# Mutating a minibinder against a Kutzneria PhoU domain-containing protein

Target, a PhoU domain-containing protein from Kutzneria: MRKVHHRHLRRLGDELAAMCGLVGEAMQRASQALLDADLVIAEKVIADDAKIVRARAECEEHAHELLSAHTDLRAVFTVLHAADRLEQMGDLALHIARTTRRRHPAPVLPELLRDTFADLGQLAVTLANTTEQVLRTRDPELTDFLDSCDDIMDDLYRAVSTAVTAADWPHGVAAAVDVALLGQCYERFADHAVSLARRTSVLSGGKLAASA

Starting minibinder, 94 residues: SSYFEERLRQAVAAADAFLASDGDDDDPDHVAERWRLLFRLALSIIQYGEAWLASPDGGGLDEFLNHEVVRRLFERLRQLGVSEEEIQEVIDRL

The predicted pose of the binder on its target:
Amino acid sequence: MRKVHHRHLRRLGDELAAMCGLVGEAMQRASQALLDADLVIAEKVIADDAKIVRARAECEEHAHELLSAHTDLRAVFTVLHAADRLEQMGDLALHIARTTRRRHPAPVLPELLRDTFADLGQLAVTLANTTEQVLRTRDPELTDFLDSCDDIMDDLYRAVSTAVTAADWPHGVAAAVDVALLGQCYERFADHAVSLARRTSVLSGGKLAASA
Amino acid sequence: SSYFEERLRQAVAAADAFLASDGDDDDPDHVAERWRLLFRLALSIIQYGEAWLASPDGGGLDEFLNHEVVRRLFERLRQLGVSEEEIQEVIDRL
């Protein structure tokens, strides 16, 4: 009984980590498409979203199997919540790619914000990779890294917000809204990654992936 | 949904309060407040429009643009100085 539960929980942990890898890859490519106004990469992100949707569905099916095995309901709900958060992160990458496609061949970003959005993208990918590592290894030192990333994300998002709300913004209100909504995508992606990693770290202290 | 409609009504009320004020266009604080309201109104239109068009029960773009609250928001954008060309750019985001 307990040995079977450990195998099921380890399998779900590995599936969540693999799903997180897909999400991190989607964000990396979406951010590249945005910075380069690259339609080909944007279309690939949009097409590959089906992989993330399927990974979520597989996690749900396997979590249902755990309910049938009389597993701790807290572990099952944590897995389902994590899979939902990961799919929402995928949706945010999808929105970035769709915005890029809509504006193609014109770039979405004004030149003065390209470096800020490059940093936002790199931080988001770093957070997804760190979350994947937490899902695989349960290393508690990775959570200290997440705290420093929150401060950096706040500063980067503040720079975007300051630019679009400045009275001397020269690109018109429609462009300001596009840029603000993109900044929000990165901020929400990072928030989900940090929250997920922190919740999974507590859970791996003996609830989701017992001493495997 | 009622969440987005409430936000739109709040944005309209804020714009009405700004338009009723006797602020001076030479005052930097007044100019900055005008821009923040313009930004808030345009963002609200886009967010509600995206939710409207994504809904399986939504009536499409023409019905959205003819919705009373949305027409009031566009009227406020015009009163705050947004050109018809910029209004069309906001619509084109949808």

The site is a largely helical, nonpolar stretch of the target from Val164 to Leu181, with a loop that includes Ala166, Ala167, Trp169 and Gly172. Target Asp178, Arg102 and Arg103 add a charged patch. The binder meets this surface with Trp35, Phe39, Ala42, Leu43 and Ile46 from helix 2, and Glu86, Val90 and Arg93 from helix 5.

All structures, and all judgments of whether a mutation strengthens, weakens or preserves binding, are computed rather than measured. Each variant is built on and compared with the incumbent, the best design so far.

## E86M/E89F

E86M/E89F is predicted to impair binding severely. In helix 5 of the starting binder, Glu86 rests against target Gly172 and Val173 and hydrogen-bonds to the Val173 backbone, while Glu89 only grazes target Ala174. The mutations replace both carboxylates with nonpolar groups. The variant cannot be placed reliably on the target, and this comparison alone cannot divide the blame. The starting design remains the incumbent.

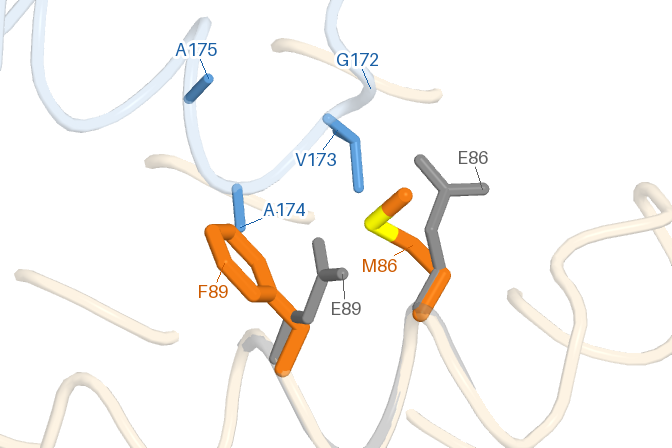
E86M/E89F overlaid on the incumbent's pose near target Gly172, Val173, Ala174 and Ala175, with old side chains gray, new ones orange and target residues blue. Dashes in these pictures mark polar contacts in a single prediction; the text follows the consensus of the predictions, so the two can differ.

## W35V

As a result of W35V, predicted affinity is lost. Binder Trp35, on helix 2, hydrogen-bonds to the target backbone at Val164 and Ala166 and lies against Thr165, Ala167, Trp169, Gly172, Val173 and Ala176. Valine has neither the indole's broad surface nor its hydrogen-bond donor. That may be why no dependable pose emerges, and the mutation is dropped.

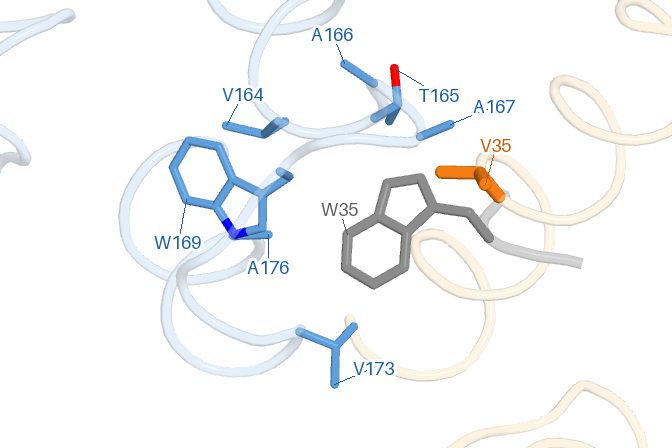
W35V among target residues including Val164, Ala166, Trp169 and Val173.

## A32R/W35H

A32R/W35H is a computed loss for binding. On binder helix 2, Ala32 has only a glancing contact with target Ala167, and arginine adds length and charge there. Histidine keeps a ring and a possible donor at position 35 but covers less surface than tryptophan. The binding geometry is uncertain and either mutation could be responsible, so the incumbent stands.

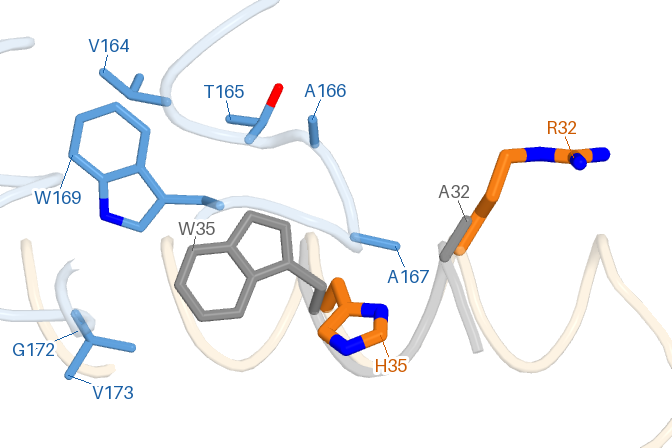
A32R/W35H beside target Val164 to Ala167, Trp169, Gly172 and Val173.

## R93F

By the model's reckoning, the R93F variant is a much weaker binder than the incumbent. Arg93, on binder helix 5, forms a salt bridge with target Asp178 and contacts Ala174 and Arg102, although its charge lies close to those of Arg102 and Arg103. Phenylalanine removes both the possible repulsion and the salt bridge, and leaves no well-defined pose. The arginine, which stays, appears to contribute more than it costs.

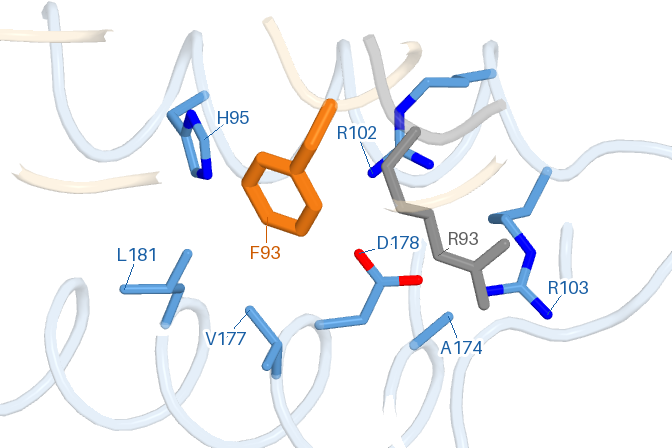
R93F with target residues including Arg102, Arg103, Ala174 and Asp178.

## I46L/V90A

I46L/V90A is expected to weaken binding sharply. Binder Ile46 on helix 2 sits against target Val177, and binder Val90 on helix 5 against target Ala174. Both mutations look mild, one shifting a branch and the other trimming the side chain, yet the variant has no trustworthy placement. Disturbed packing is a plausible cause, though the two effects are not separated. Neither mutation is kept.

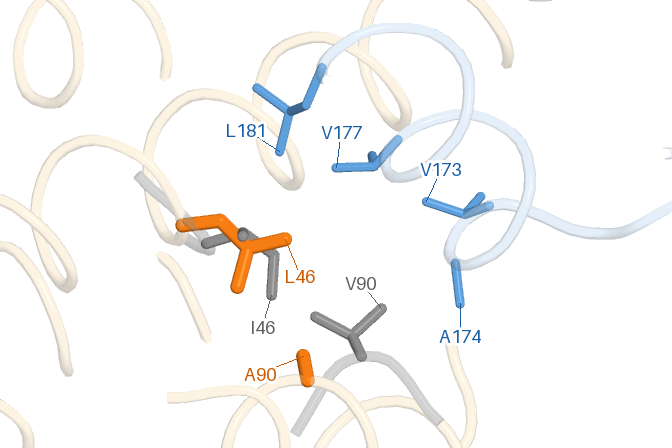
I46L/V90A opposite target Val173, Ala174, Val177 and Leu181.

## E86M/R93G

With E86M/R93G, much of the modelled affinity is lost. The pair replaces two polar contact residues of binder helix 5: Glu86, which bonds to the target Val173 backbone, and Arg93, which pairs with target Asp178. Glycine also tends to loosen helices. Without a reliable pose these remain candidate explanations, and the incumbent is unchanged.

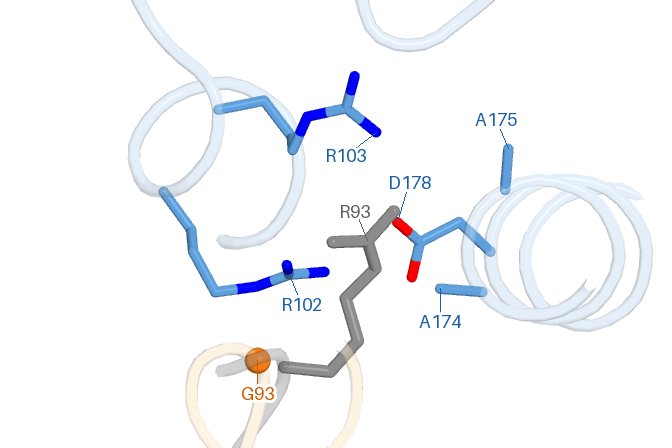
R93G, with the variant superimposed on the incumbent's pose, near target Arg102, Arg103, Ala174, Ala175 and Asp178.

## E89F

E89F is a large predicted loss for binding. This helix 5 mutation therefore does harm even without E86M. Binder Glu89 scarcely reaches target Ala174, and the variant's pose is unresolved, so the contacts do not explain the size of the effect. A bulky nonpolar ring may be poorly suited to the rim of the interface. Glu89 stays.

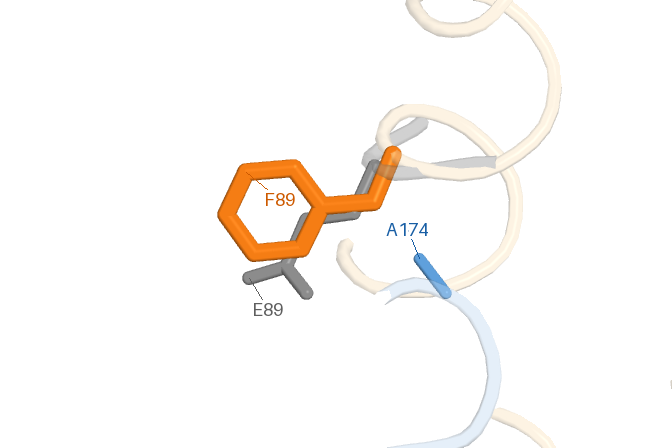
E89F next to target Ala174.

## W35Y/R93E

The model rates the W35Y/R93E variant a far weaker binder than the incumbent. Tyrosine at binder position 35 is aromatic but differs from tryptophan in shape and in the placement of its donor. Glutamate at 93 could complement target Arg102 and Arg103, but would face a like charge in Asp178. No dependable pose is available to distinguish these effects, and both mutations are discarded.

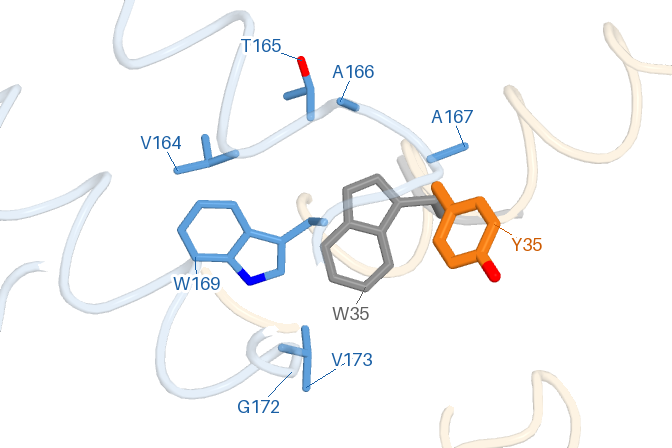
W35Y, with the variant overlaid on the incumbent's pose, near target residues including Val164, Ala166 and Trp169.

## L38T

L38T is predicted to improve binding greatly. Leu38, on binder helix 2, only brushes target Val173, whereas Thr38 settles against it. Elsewhere, binder Val90 loses its packing with target Ala174. The shorter, branched threonine may let the helix seat more comfortably around Val173, though this modest change in contacts only partly accounts for so large a gain. The L38T variant becomes the incumbent.

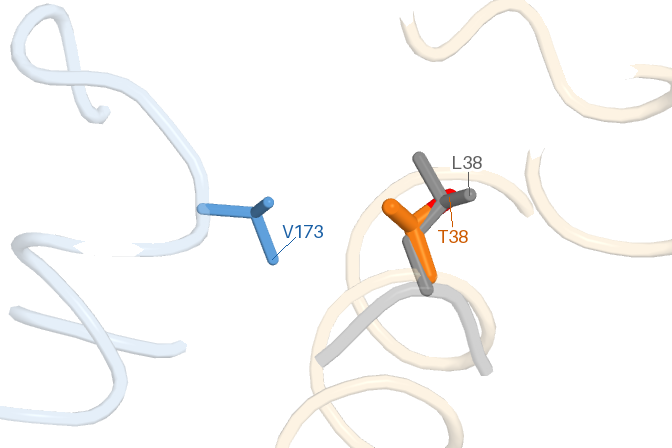
L38T beside target Val173.

## L73A

As a result of L73A, computed affinity is gained. Position 73 lies on binder helix 4, and neither leucine nor alanine there has a persistent contact with the target. The contacts offer no explanation, although an indirect effect on how the binder's helices fit together is possible. L73A is carried forward with L38T.

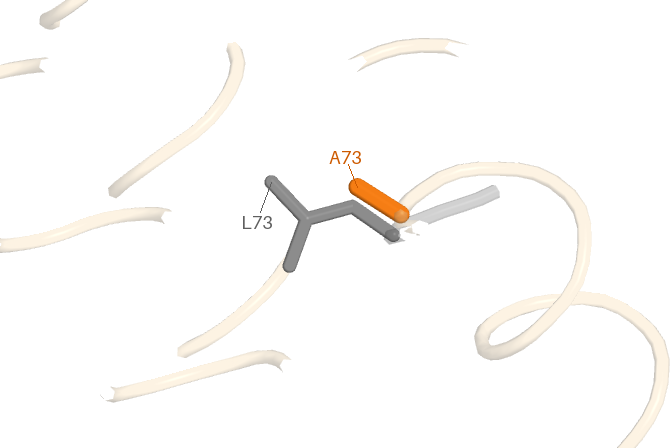
L73A, with no target residue near enough to be drawn.

## F39V

F39V is binding-neutral in the prediction. Phe39, on binder helix 2, spans target Val164, Thr165, Ala176, Val177 and Ala180, while valine merely skims Val164 and Ala176. Binder Trp35 also loses target Ala167, and binder Ala42 loses Val173. In exchange, binder Leu43 reaches target Ala180 and binder Gln47 hydrogen-bonds to target Gln184, which may compensate for the missing ring. The incumbent keeps Phe39.

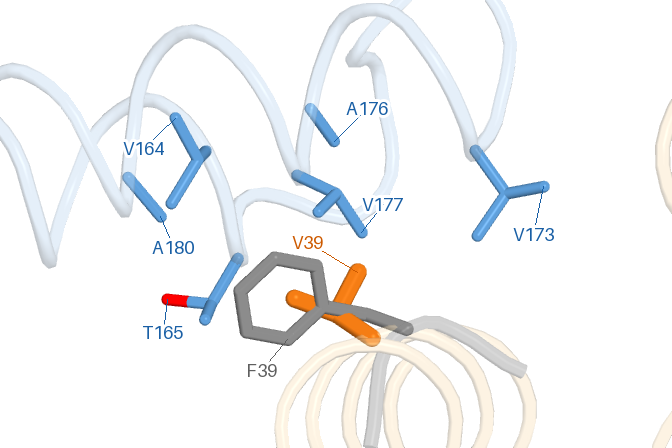
F39V facing target Val164, Thr165, Val173, Ala176, Val177 and Ala180.

## L43D

By the model's reckoning, the L43D variant binds much more weakly than the incumbent. Leu43, on binder helix 2, covers target Val177 and Leu181. Aspartate retains only Val177, and binder Phe39 loses touch with target Thr165. The likely cost is stripping water from a carboxylate against a nonpolar surface that offers it no partner. Leu43 is retained.

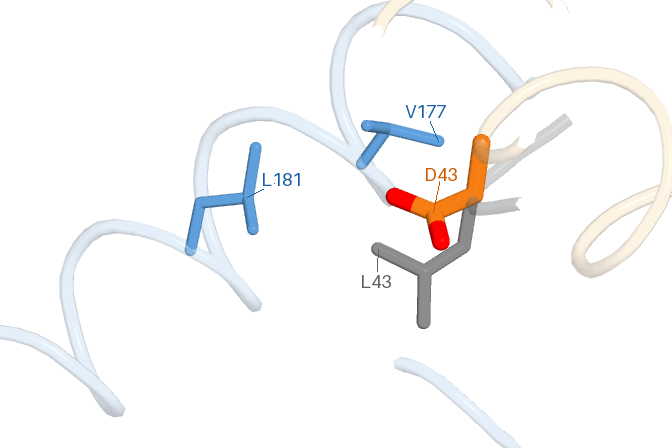
L43D opposite target Val177 and Leu181.

## F39L

F39L probably makes no difference to modelled binding. Leucine keeps the contacts of binder Phe39 with target Val164, Thr165, Ala176 and Val177. Binder Leu43 takes over target Ala180, while binder Ala42 again loses target Val173. Together with F39V, this suggests that the position accepts nonpolar side chains of several sizes because its neighbors adjust. The incumbent is unchanged.

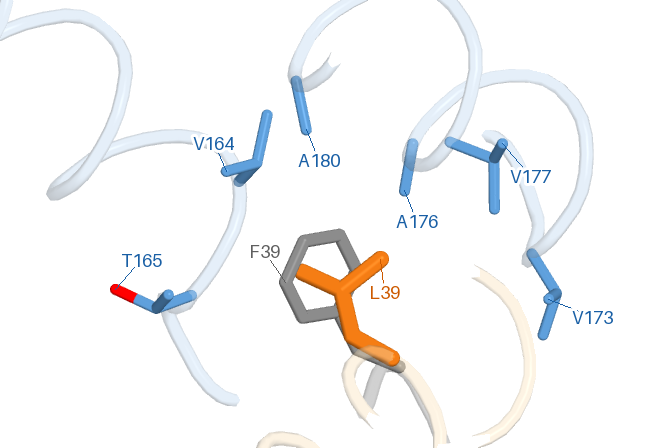
F39L with target Val164, Thr165, Val173, Ala176, Val177 and Ala180.

## A42L

With A42L, predicted affinity falls steeply. Both alanine and leucine at this helix 2 position contact target Val173, but the surroundings change. Binder Thr38 loses Val173, binder Leu43 loses target Val177, and binder Glu86 trades its hydrogen bond to the Val173 backbone for simple packing. The larger side chain seems to act as a wedge, holding its neighbors off the target. Ala42 stays.

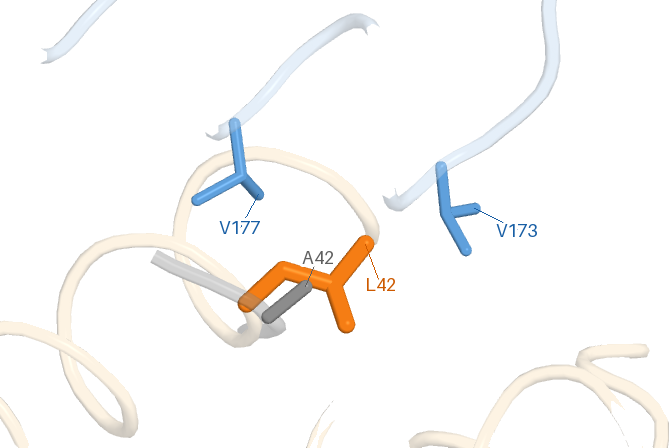
A42L beside target Val173 and Val177.

## V82W

V82W is a heavy loss for computed binding. Val82 sits in a binder loop, in light contact with target Val173. The tryptophan variant has no credible pose, so its contacts are unknown. As with A42L, there may be too little room for added bulk around Val173. The mutation is not kept.

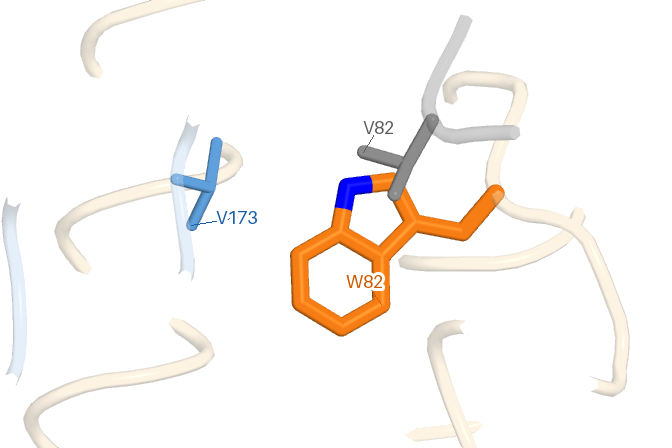
V82W near target Val173.

## E75A

The model finds the E75A variant about as good a binder as the incumbent. Neither glutamate nor alanine at this position on binder helix 4 makes lasting contact with the target, which is consistent with the charge mattering little to the interface. The incumbent remains L38T/L73A.

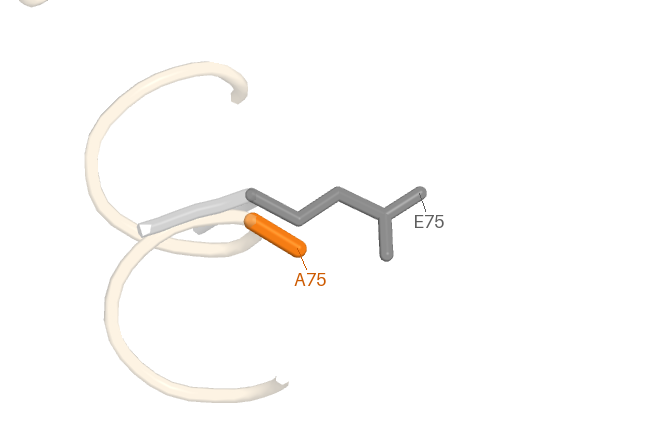
E75A, with no target residue within drawing distance.

## R40F/I46V

R40F/I46V is expected to improve binding. On binder helix 2, Arg40 has no stable target contact, whereas Phe40 just reaches target Thr165. Val46 keeps the contact that Ile46 makes with target Val177. Binder Arg93 gains packing with target Ala174 but also approaches the like charge of Arg103, and binder Ala42 loses target Val173. The helices may be seated a little differently, but neither mutation can be credited alone. Both join the incumbent.

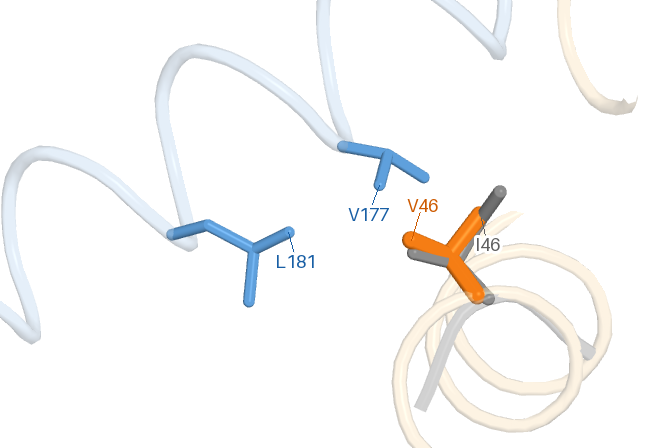
I46V opposite target Val177 and Leu181.

## V46L/R93Y

As a result of V46L/R93Y, modelled affinity is lost. Binder Leu46 reaches target Leu181 as well as Val177. Binder Tyr93 hydrogen-bonds to target His95 and lies against His95, Arg102 and Leu181, and binder Glu86 gains a bond to the target Ala174 backbone. However, the salt bridge to target Asp178 disappears, and binder Leu43 loses Val177. These losses may outweigh the new contacts, though the share of each mutation is unknown. Neither is carried forward.

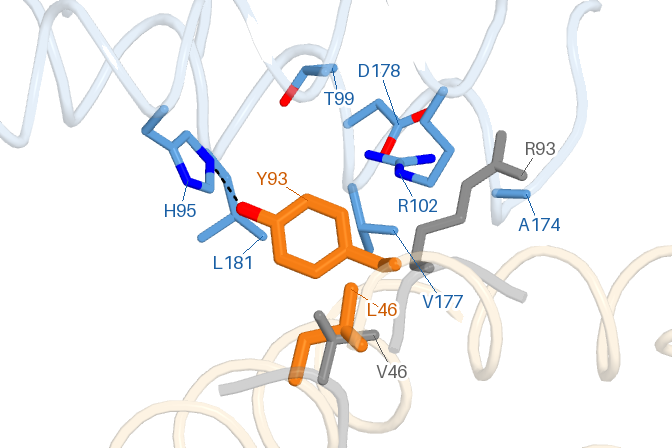
V46L/R93Y among target residues including His95, Arg102, Val177, Asp178 and Leu181.

## The final design and what the target favors

The best design overall is L38T/R40F/I46V/L73A, which is predicted to bind far better than the start and has a confidently modelled interface.

Final sequence: SSYFEERLRQAVAAADAFLASDGDDDDPDHVAERWRLTFFLALSIVQYGEAWLASPDGGGLDEFLNHEVVRRAFERLRQLGVSEEEIQEVIDRL

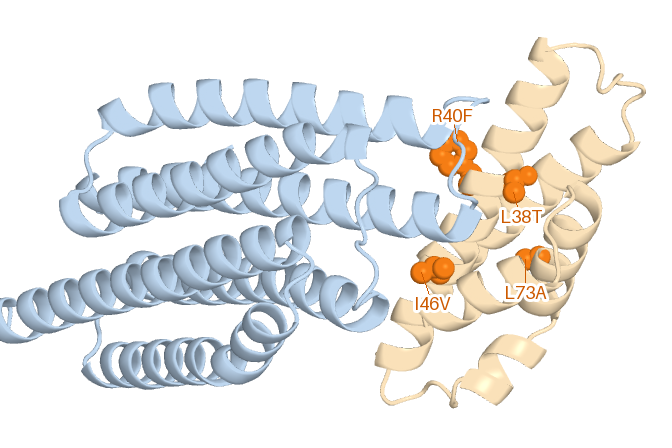
The whole final complex, with the target pale blue, the binder pale orange and side chains that differ from the start as orange spheres.

The predictions favor a mostly nonpolar helix 2 face, with tryptophan at binder position 35 covering the target loop and bonding to the backbone of Val164 and Ala166. Position 39 accepts phenylalanine, leucine or valine. Position 43 favors leucine over a negative charge against target Val177 and Leu181, with binder Val46 and Gln47 completing that patch. Val46 is supported only in combination with Phe40, and both variants containing Leu46 fare worse, each alongside another mutation.

Around target Val173, the predictions favor compact binder residues: Thr38, Ala42 and Val82. On helix 5 they favor keeping Glu86 at the target Val173 backbone, Val90 against Ala174 and Arg93 paired with Asp178, although Glu86 and Val90 are never mutated alone. Away from the interface, alanine is preferred to leucine at binder position 73.

The changes to avoid are added bulk at binder positions 42 and 82, phenylalanine in place of Glu89, aspartate at 43, and replacement of Trp35 or Arg93, even when a substitute appears to touch more of the target.